Biochemist: How does a nanobody grip a mostly helical surface where acidic and basic side chains sit among tryptophans and histidines? That is the problem posed by the DNA-binding domain of a methylated-DNA-[protein]-cysteine S-methyltransferase.

The target sequence is: MLAMVADIPAGRVATYGDVAALLGSRGARAVGQVMARYGSDVPWWRVVRAGGRPPSGHAASARPHYEAEGVQLRPSDDADGYRIDLAASRWRP

The starting nanobody is: EVQLVESGGGLVQPGGSLRLSCVGSGRTTSRSSMGWYRQAPGQEPEFLARIFLIGTLDYADSVKGRFTISRDLAKSTVYLQMDYLKPEDTAVYYCNASPGYFGPIAWGQGTQVTVSS

The two are predicted to dock like this:
Amino acid sequence: MLAMVADIPAGRVATYGDVAALLGSRGARAVGQVMARYGSDVPWWRVVRAGGRPPSGHAASARPHYEAEGVQLRPSDDADGYRIDLAASRWRP
Amino acid sequence: EVQLVESGGGLVQPGGSLRLSCVGSGRTTSRSSMGWYRQAPGQEPEFLARIFLIGTLDYADSVKGRFTISRDLAKSTVYLQMDYLKPEDTAVYYCNASPGYFGPIAWGQGTQVTVSS
């Protein structure tokens, strides 16, 4: 799992469900648990929630990474303030 | 609290090499992933490379094969070895520290790299 997240290119993102599907049927919750424990060992901001929501509680800390990597963002009304434009930036390995 | 100081920039001819250093205060290099970025005048910052706590390496495609990130934990230093430099590599180079999933990003002040004949 960590090696797969490390393979997500700069400028691209995957959802937790995308990562789970690539690992062969681990649920998105299991991916979230590994990310919470080992996320500092991988480009954690490149793994996002469904609908392009930034990692829960980390919209502000993730945003500079998206901007420096050319990830396209859209304004959002919610507490995060923005969404990742998945159509533009979703990783299709 | 967290302080990062870049050095090693300068003027170099095309095809040349430079080694940049980023010295971090305290335990920064052992508790944070460390990255290198650059910004040319009038451009957005560009991600170059990052080294994570367990040694995982991440490179932008634009520099893969020419740039190498490394670290020396005993010296609290992260390096960027830049080979086969081109005029397009001219920029201010910055290091940053991301101290975990939730922590704030700390940035250095930058070091100028100029590649010209």

Structural biologist: Any nonpolar contact there has to be made without stranding a polar group. All the structures and binding outcomes here are predicted rather than measured. We number sequentially along each chain, without an antibody scheme, and compare each mutant with the parent, the best design so far.

Biochemist: The starting nanobody has no reliable pose, so its F52, in CDR2, has no known partners. Does F52K enhance predicted binding?

Structural biologist: No, it reduces it. The mutant has no reliable pose either, so there are no contacts to explain why.

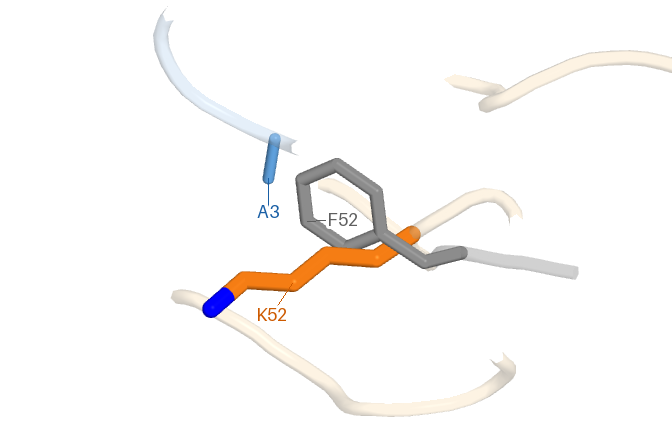
F52K near target A3, with the old binder laid onto the new pose; in close-ups the old side chain is gray, the new one orange and target residues blue. Only one of the repeated predictions is pictured each time, with dashes for its possible hydrogen bonds; only those that persist from model to model count as bonds in the text.

Biochemist: What happens if we go with F52Y on that same parent?

Structural biologist: Predicted binding gets weaker. The ring is kept, but the placement is still too uncertain to tell us what the added hydroxyl does.

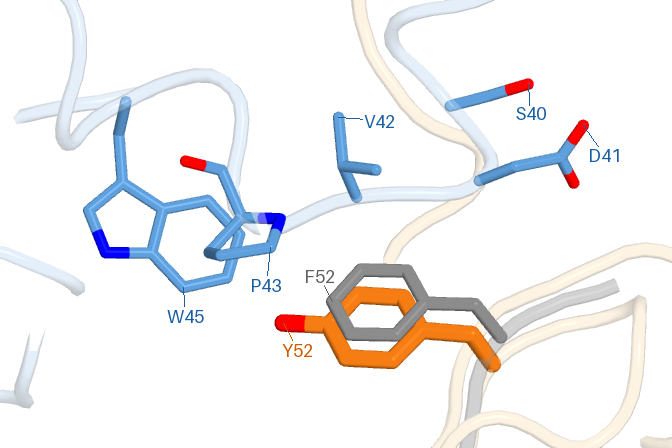
F52Y with target S40, D41, V42, P43 and W45.

Biochemist: Binder S98, in CDR3, likewise has no assignable contacts. Could S98E give a tighter hold?

Structural biologist: Yes, a far tighter predicted hold. A confident pose appears, with E98 hydrogen-bonding to target H65. The longer side chain probably reaches a polar partner that serine cannot, anchoring the loop. This mutant becomes the parent.

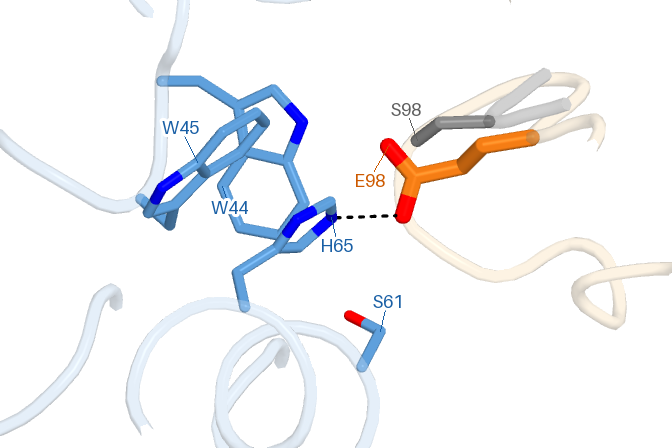
S98E with target W44, W45, S61 and H65.

Biochemist: Binder F52 now rests against target D41, V42, P43 and W45. Does F52M give better affinity than the parent has?

Structural biologist: No, far poorer predicted affinity, and the pose becomes unreliable. Methionine is hydrophobic too, but its flexible chain may be a poor substitute for a flat ring beside proline and tryptophan.

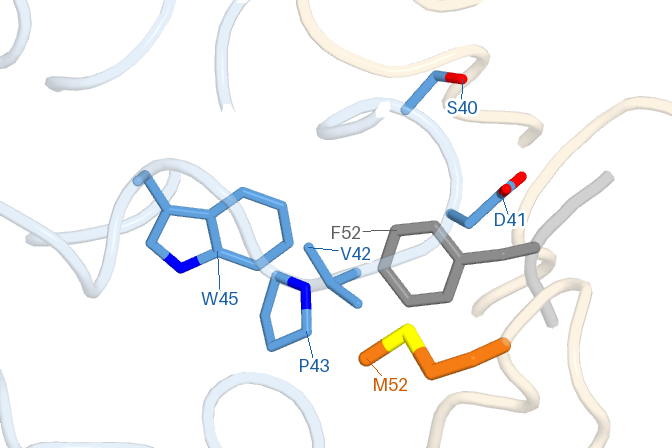
F52M with target S40, D41, V42, P43 and W45.

Biochemist: Binder D58, in CDR2, forms a salt bridge with target R46 and lies near the like charge of target E69. Does D58E compromise binding?

Structural biologist: Yes, severely in the prediction, leaving no dependable pose. Since the charge is unchanged, I suspect geometry: the extra methylene could misalign the carboxylate with R46 or push it toward E69.

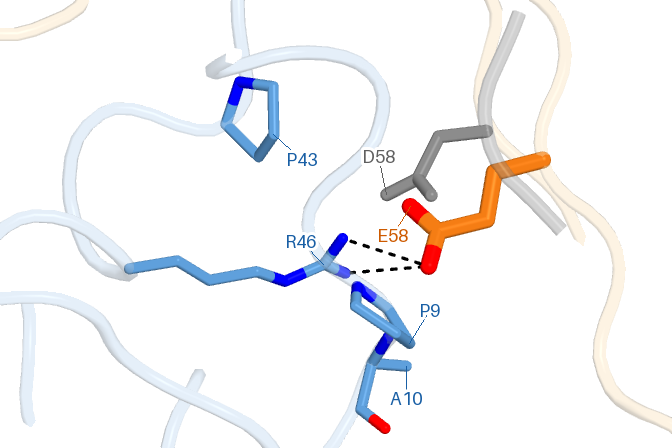
D58E with target P9, A10, P43 and R46.

Biochemist: Binder L53, also in CDR2, only grazes target D41. So if I introduce L53G, does binding go down?

Structural biologist: No, it is predicted to hold about steady. G53 makes no consistent contact, and binder T56 and Y101 lose their hydrogen bonds to the backbones of target D41 and M35, respectively. Neither those bonds nor the leucine seem to contribute much. The parent stays.

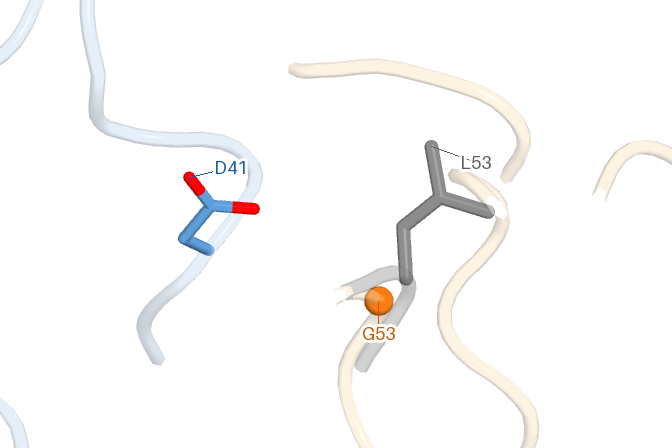
L53G with target D41.

Biochemist: In CDR3, binder I105 brushes target P64. Does I105L enhance binding?

Structural biologist: Yes, predicted binding improves. L105 lies against target H65, and binder E98 and F102 gain packing with target W44, although the T56 backbone contact with D41 is lost. Leucine branches farther from the backbone than isoleucine, which may suit the histidine ring better. We carry S98E/I105L forward.

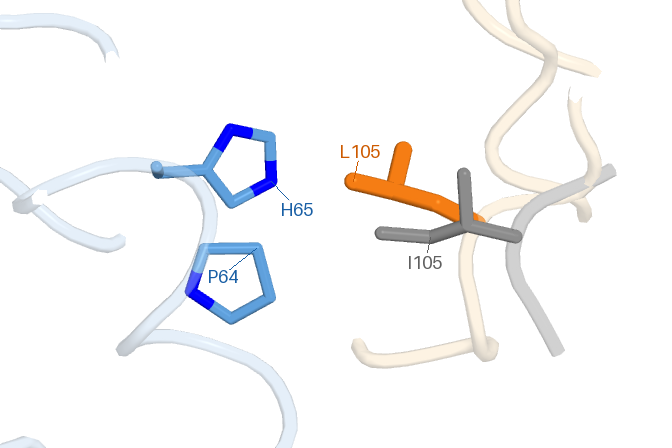
I105L with target P64 and H65.

Biochemist: Binder F52 still covers target D41, V42, P43 and W45. What happens if we go with F52I?

Structural biologist: Predicted binding gets much weaker, with no trustworthy pose. Together with methionine, this suggests that hydrophobicity alone is insufficient and the patch needs a broad aromatic face.

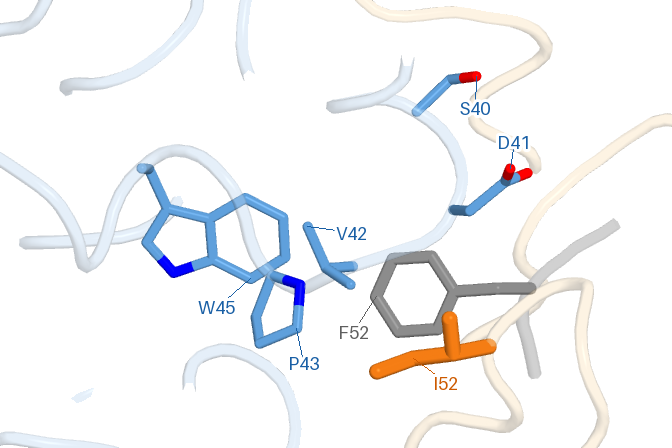
F52I with target S40, D41, V42, P43 and W45.

Biochemist: Binder E98 hydrogen-bonds to target W44 and H65, and also leans on W44. Could E98G give a tighter hold?

Structural biologist: No, a far looser predicted hold, and the model cannot place the nanobody reliably. Glycine removes both the hydrogen-bond acceptors and the packing surface, which fits the idea that glutamate is an anchor.

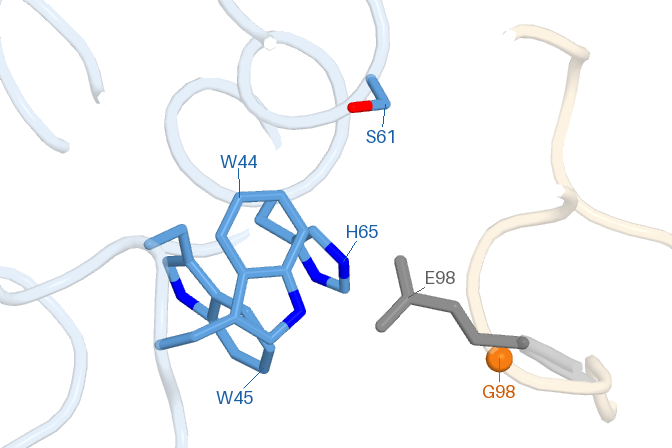
E98G with target W44, W45, S61 and H65, the variant laid onto the earlier design's pose.

Biochemist: Binder L53 makes only glancing contact with target S40 and D41. Does L53R give better affinity than the parent has?

Structural biologist: Yes, better predicted affinity. R53 forms a salt bridge with D41. Leucine was dispensable, probably because it offered that acid little, whereas arginine brings reach and a complementary charge. The parent is now S98E/I105L/L53R.

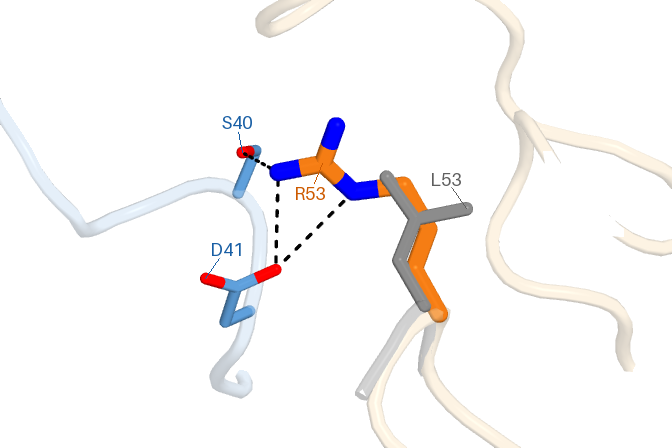
L53R with target S40 and D41.

Biochemist: Binder L105 sits against target H65. Does L105D compromise binding?

Structural biologist: Yes, the predicted loss is large, and the pose becomes uncertain. Aspartate can pair with histidine in principle, but here it probably sacrifices nonpolar packing and adds an acid near one that binder E98 already supplies.

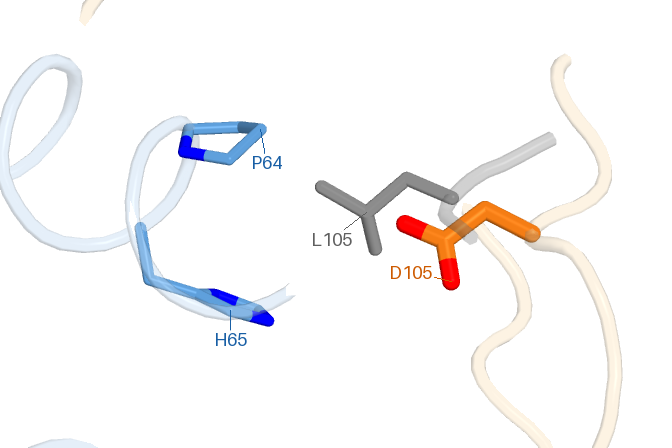
L105D with target P64 and H65.

Biochemist: Binder E98 retains its hydrogen bonds to target W44 and H65 and its packing on W44. So if I introduce E98K, does binding go down?

Structural biologist: Yes, it drops sharply in the prediction, with no convincing pose. Lysine has length but reverses the charge and cannot accept a hydrogen bond from tryptophan's ring NH. Reach alone is apparently insufficient.

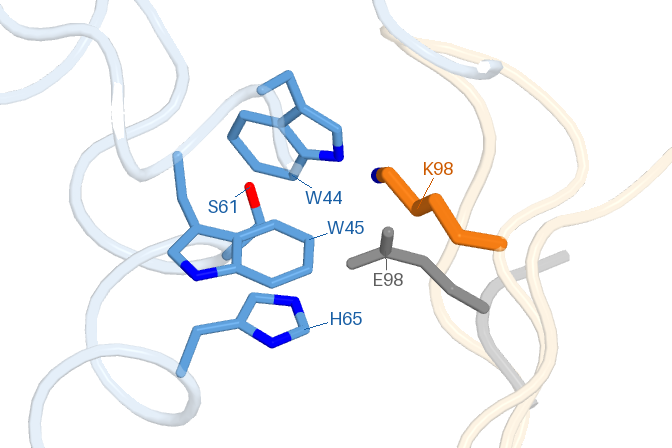
E98K with target W44, W45, S61 and H65.

Biochemist: In this parent, binder F52 has a defined seat on target D41, V42, P43 and W45. Does F52Y enhance binding here?

Structural biologist: No, predicted binding is essentially unaltered, so we keep phenylalanine. Y52 touches the same residues, suggesting that the ring does the work. The same edit hurt the starting design, but that comparison had no reliable pose on either side, so its lesson need not transfer.

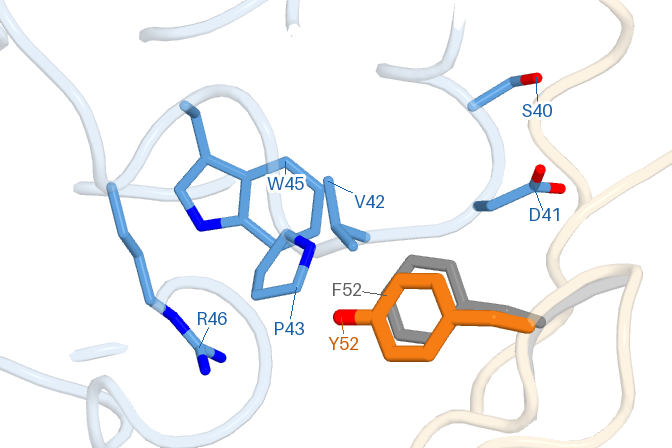
F52Y with target S40, D41, V42, P43, W45 and R46.

Biochemist: What happens if we go with E98H, replacing the binder glutamate that links target W44 and H65?

Structural biologist: Predicted binding gets weaker, though a pose survives. H98 hydrogen-bonds to H65, as does binder framework Y37 now, but position 98 loses its contacts with W44. Histidine seems to do only part of glutamate's job.

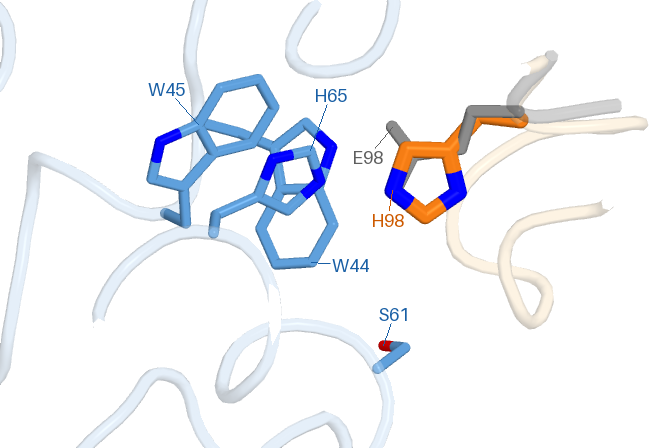
E98H with target W44, W45, S61 and H65.

Biochemist: Binder L105 still rests on target H65. Could going back with L105I give a tighter hold, now that R53 is present?

Structural biologist: No, a looser predicted hold. I105 hardly reaches H65. Binder E98 and F102 stop packing against target W44, and F102 also leaves target H58. Instead, E98 packs against H65, while binder Y101 meets H58 and makes a backbone hydrogen bond to target S61. Those gains apparently fall short, so leucine's shape may help seat the whole loop.

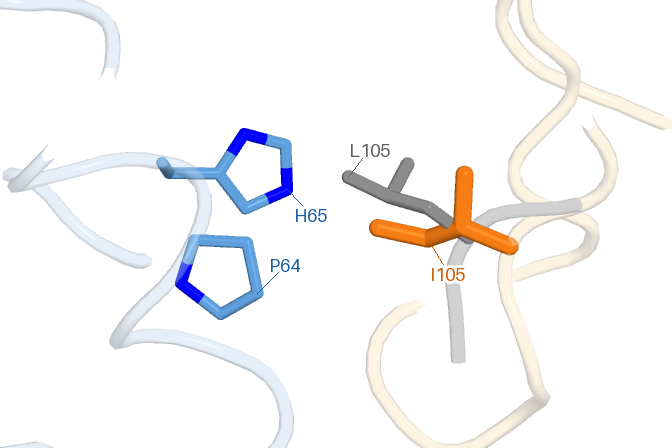
L105I with target P64 and H65.

Biochemist: Binder Y101, in CDR3, lies against target S40. Does Y101G give better affinity than the parent has?

Structural biologist: Yes, better predicted affinity. G101 only skims target G39 and S40, but binder F102 gains packing against target A36 and G39, and binder R53 forms a backbone-to-backbone hydrogen bond with S40. Less bulk, or more flexibility, probably lets these neighbors settle closer. Y101G joins the parent.

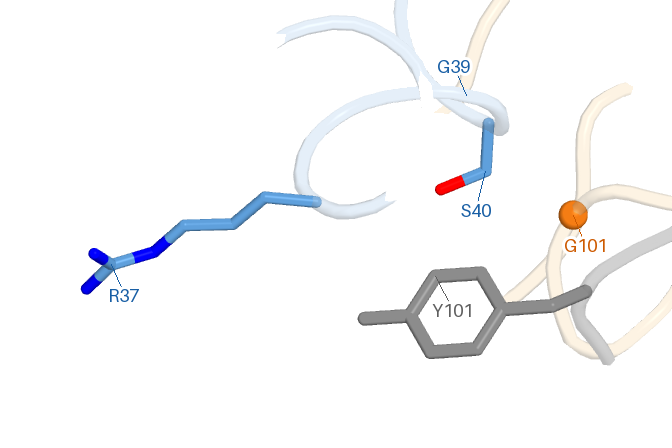
Y101G with target R37, G39 and S40.

Biochemist: Next door, binder F102 contacts target A36, G39, W44 and H58, and its backbone hydrogen-bonds to target S61. Does F102G compromise binding?

Structural biologist: Yes, it compromises predicted binding. The bond to S61 survives, but the ring's packing is gone, as is the backbone bond between binder R53 and target S40. This ring seems to fill useful space, whereas the tyrosine beside it may have been in the way. The parent stays.

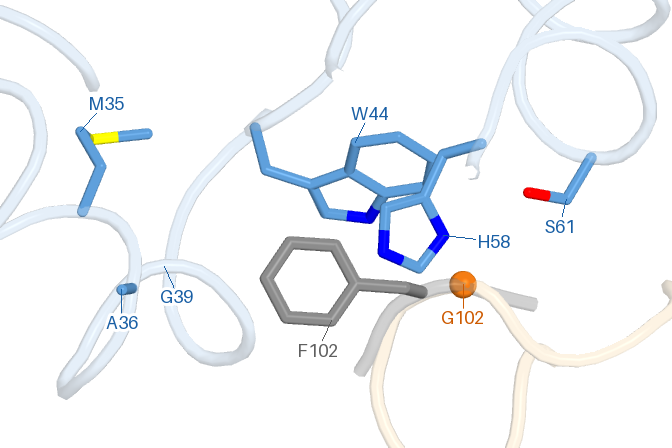
F102G with target M35, A36, G39, W44, H58 and S61.

Biochemist: Which design comes out best overall?

Structural biologist: L53R/S98E/Y101G/I105L, which has a confidently modelled interface and far better predicted binding than the start.

Its sequence is: EVQLVESGGGLVQPGGSLRLSCVGSGRTTSRSSMGWYRQAPGQEPEFLARIFRIGTLDYADSVKGRFTISRDLAKSTVYLQMDYLKPEDTAVYYCNAEPGGFGPLAWGQGTQVTVSS

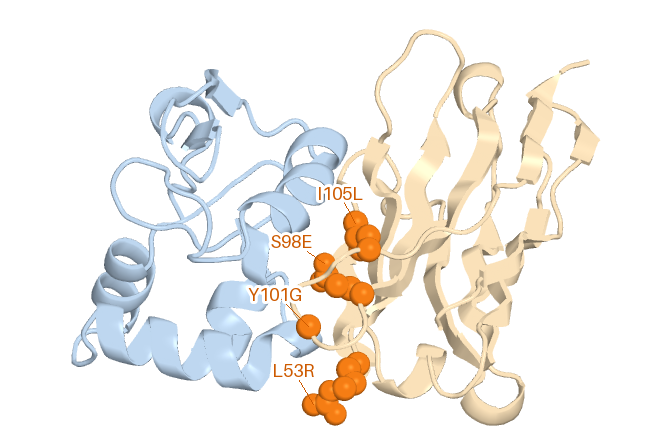
The whole final complex, with the target pale blue, the binder pale orange and side chains that differ from the start as orange spheres.

Biochemist: So what does this target want from a binder?

Structural biologist: In CDR3, the predictions favor glutamate at 98 to link target W44 and H65, leucine at 105 against H65, and phenylalanine at 102 across A36, G39, W44 and H58, with glycine at 101 to leave room.

In CDR2, they favor an aromatic ring at 52, phenylalanine or tyrosine, over target D41, V42, P43 and W45. Arginine at 53 pairs with D41, and the short aspartate at 58 pairs with R46. Binder I54 also touches D41, while framework Y37 meets target A68 and framework F47 meets A10, A68 and E69, though no mutant tests those binder positions.

The predictions argue against non-aromatic side chains at 52, a longer acid at 58, and glycine, lysine or histidine at 98. They also disfavor tyrosine at 101, removing the ring at 102, and aspartate or isoleucine at 105. Even a conservative edit can be costly here, because the modelled interface appears to depend on side-chain length and shape as well as charge.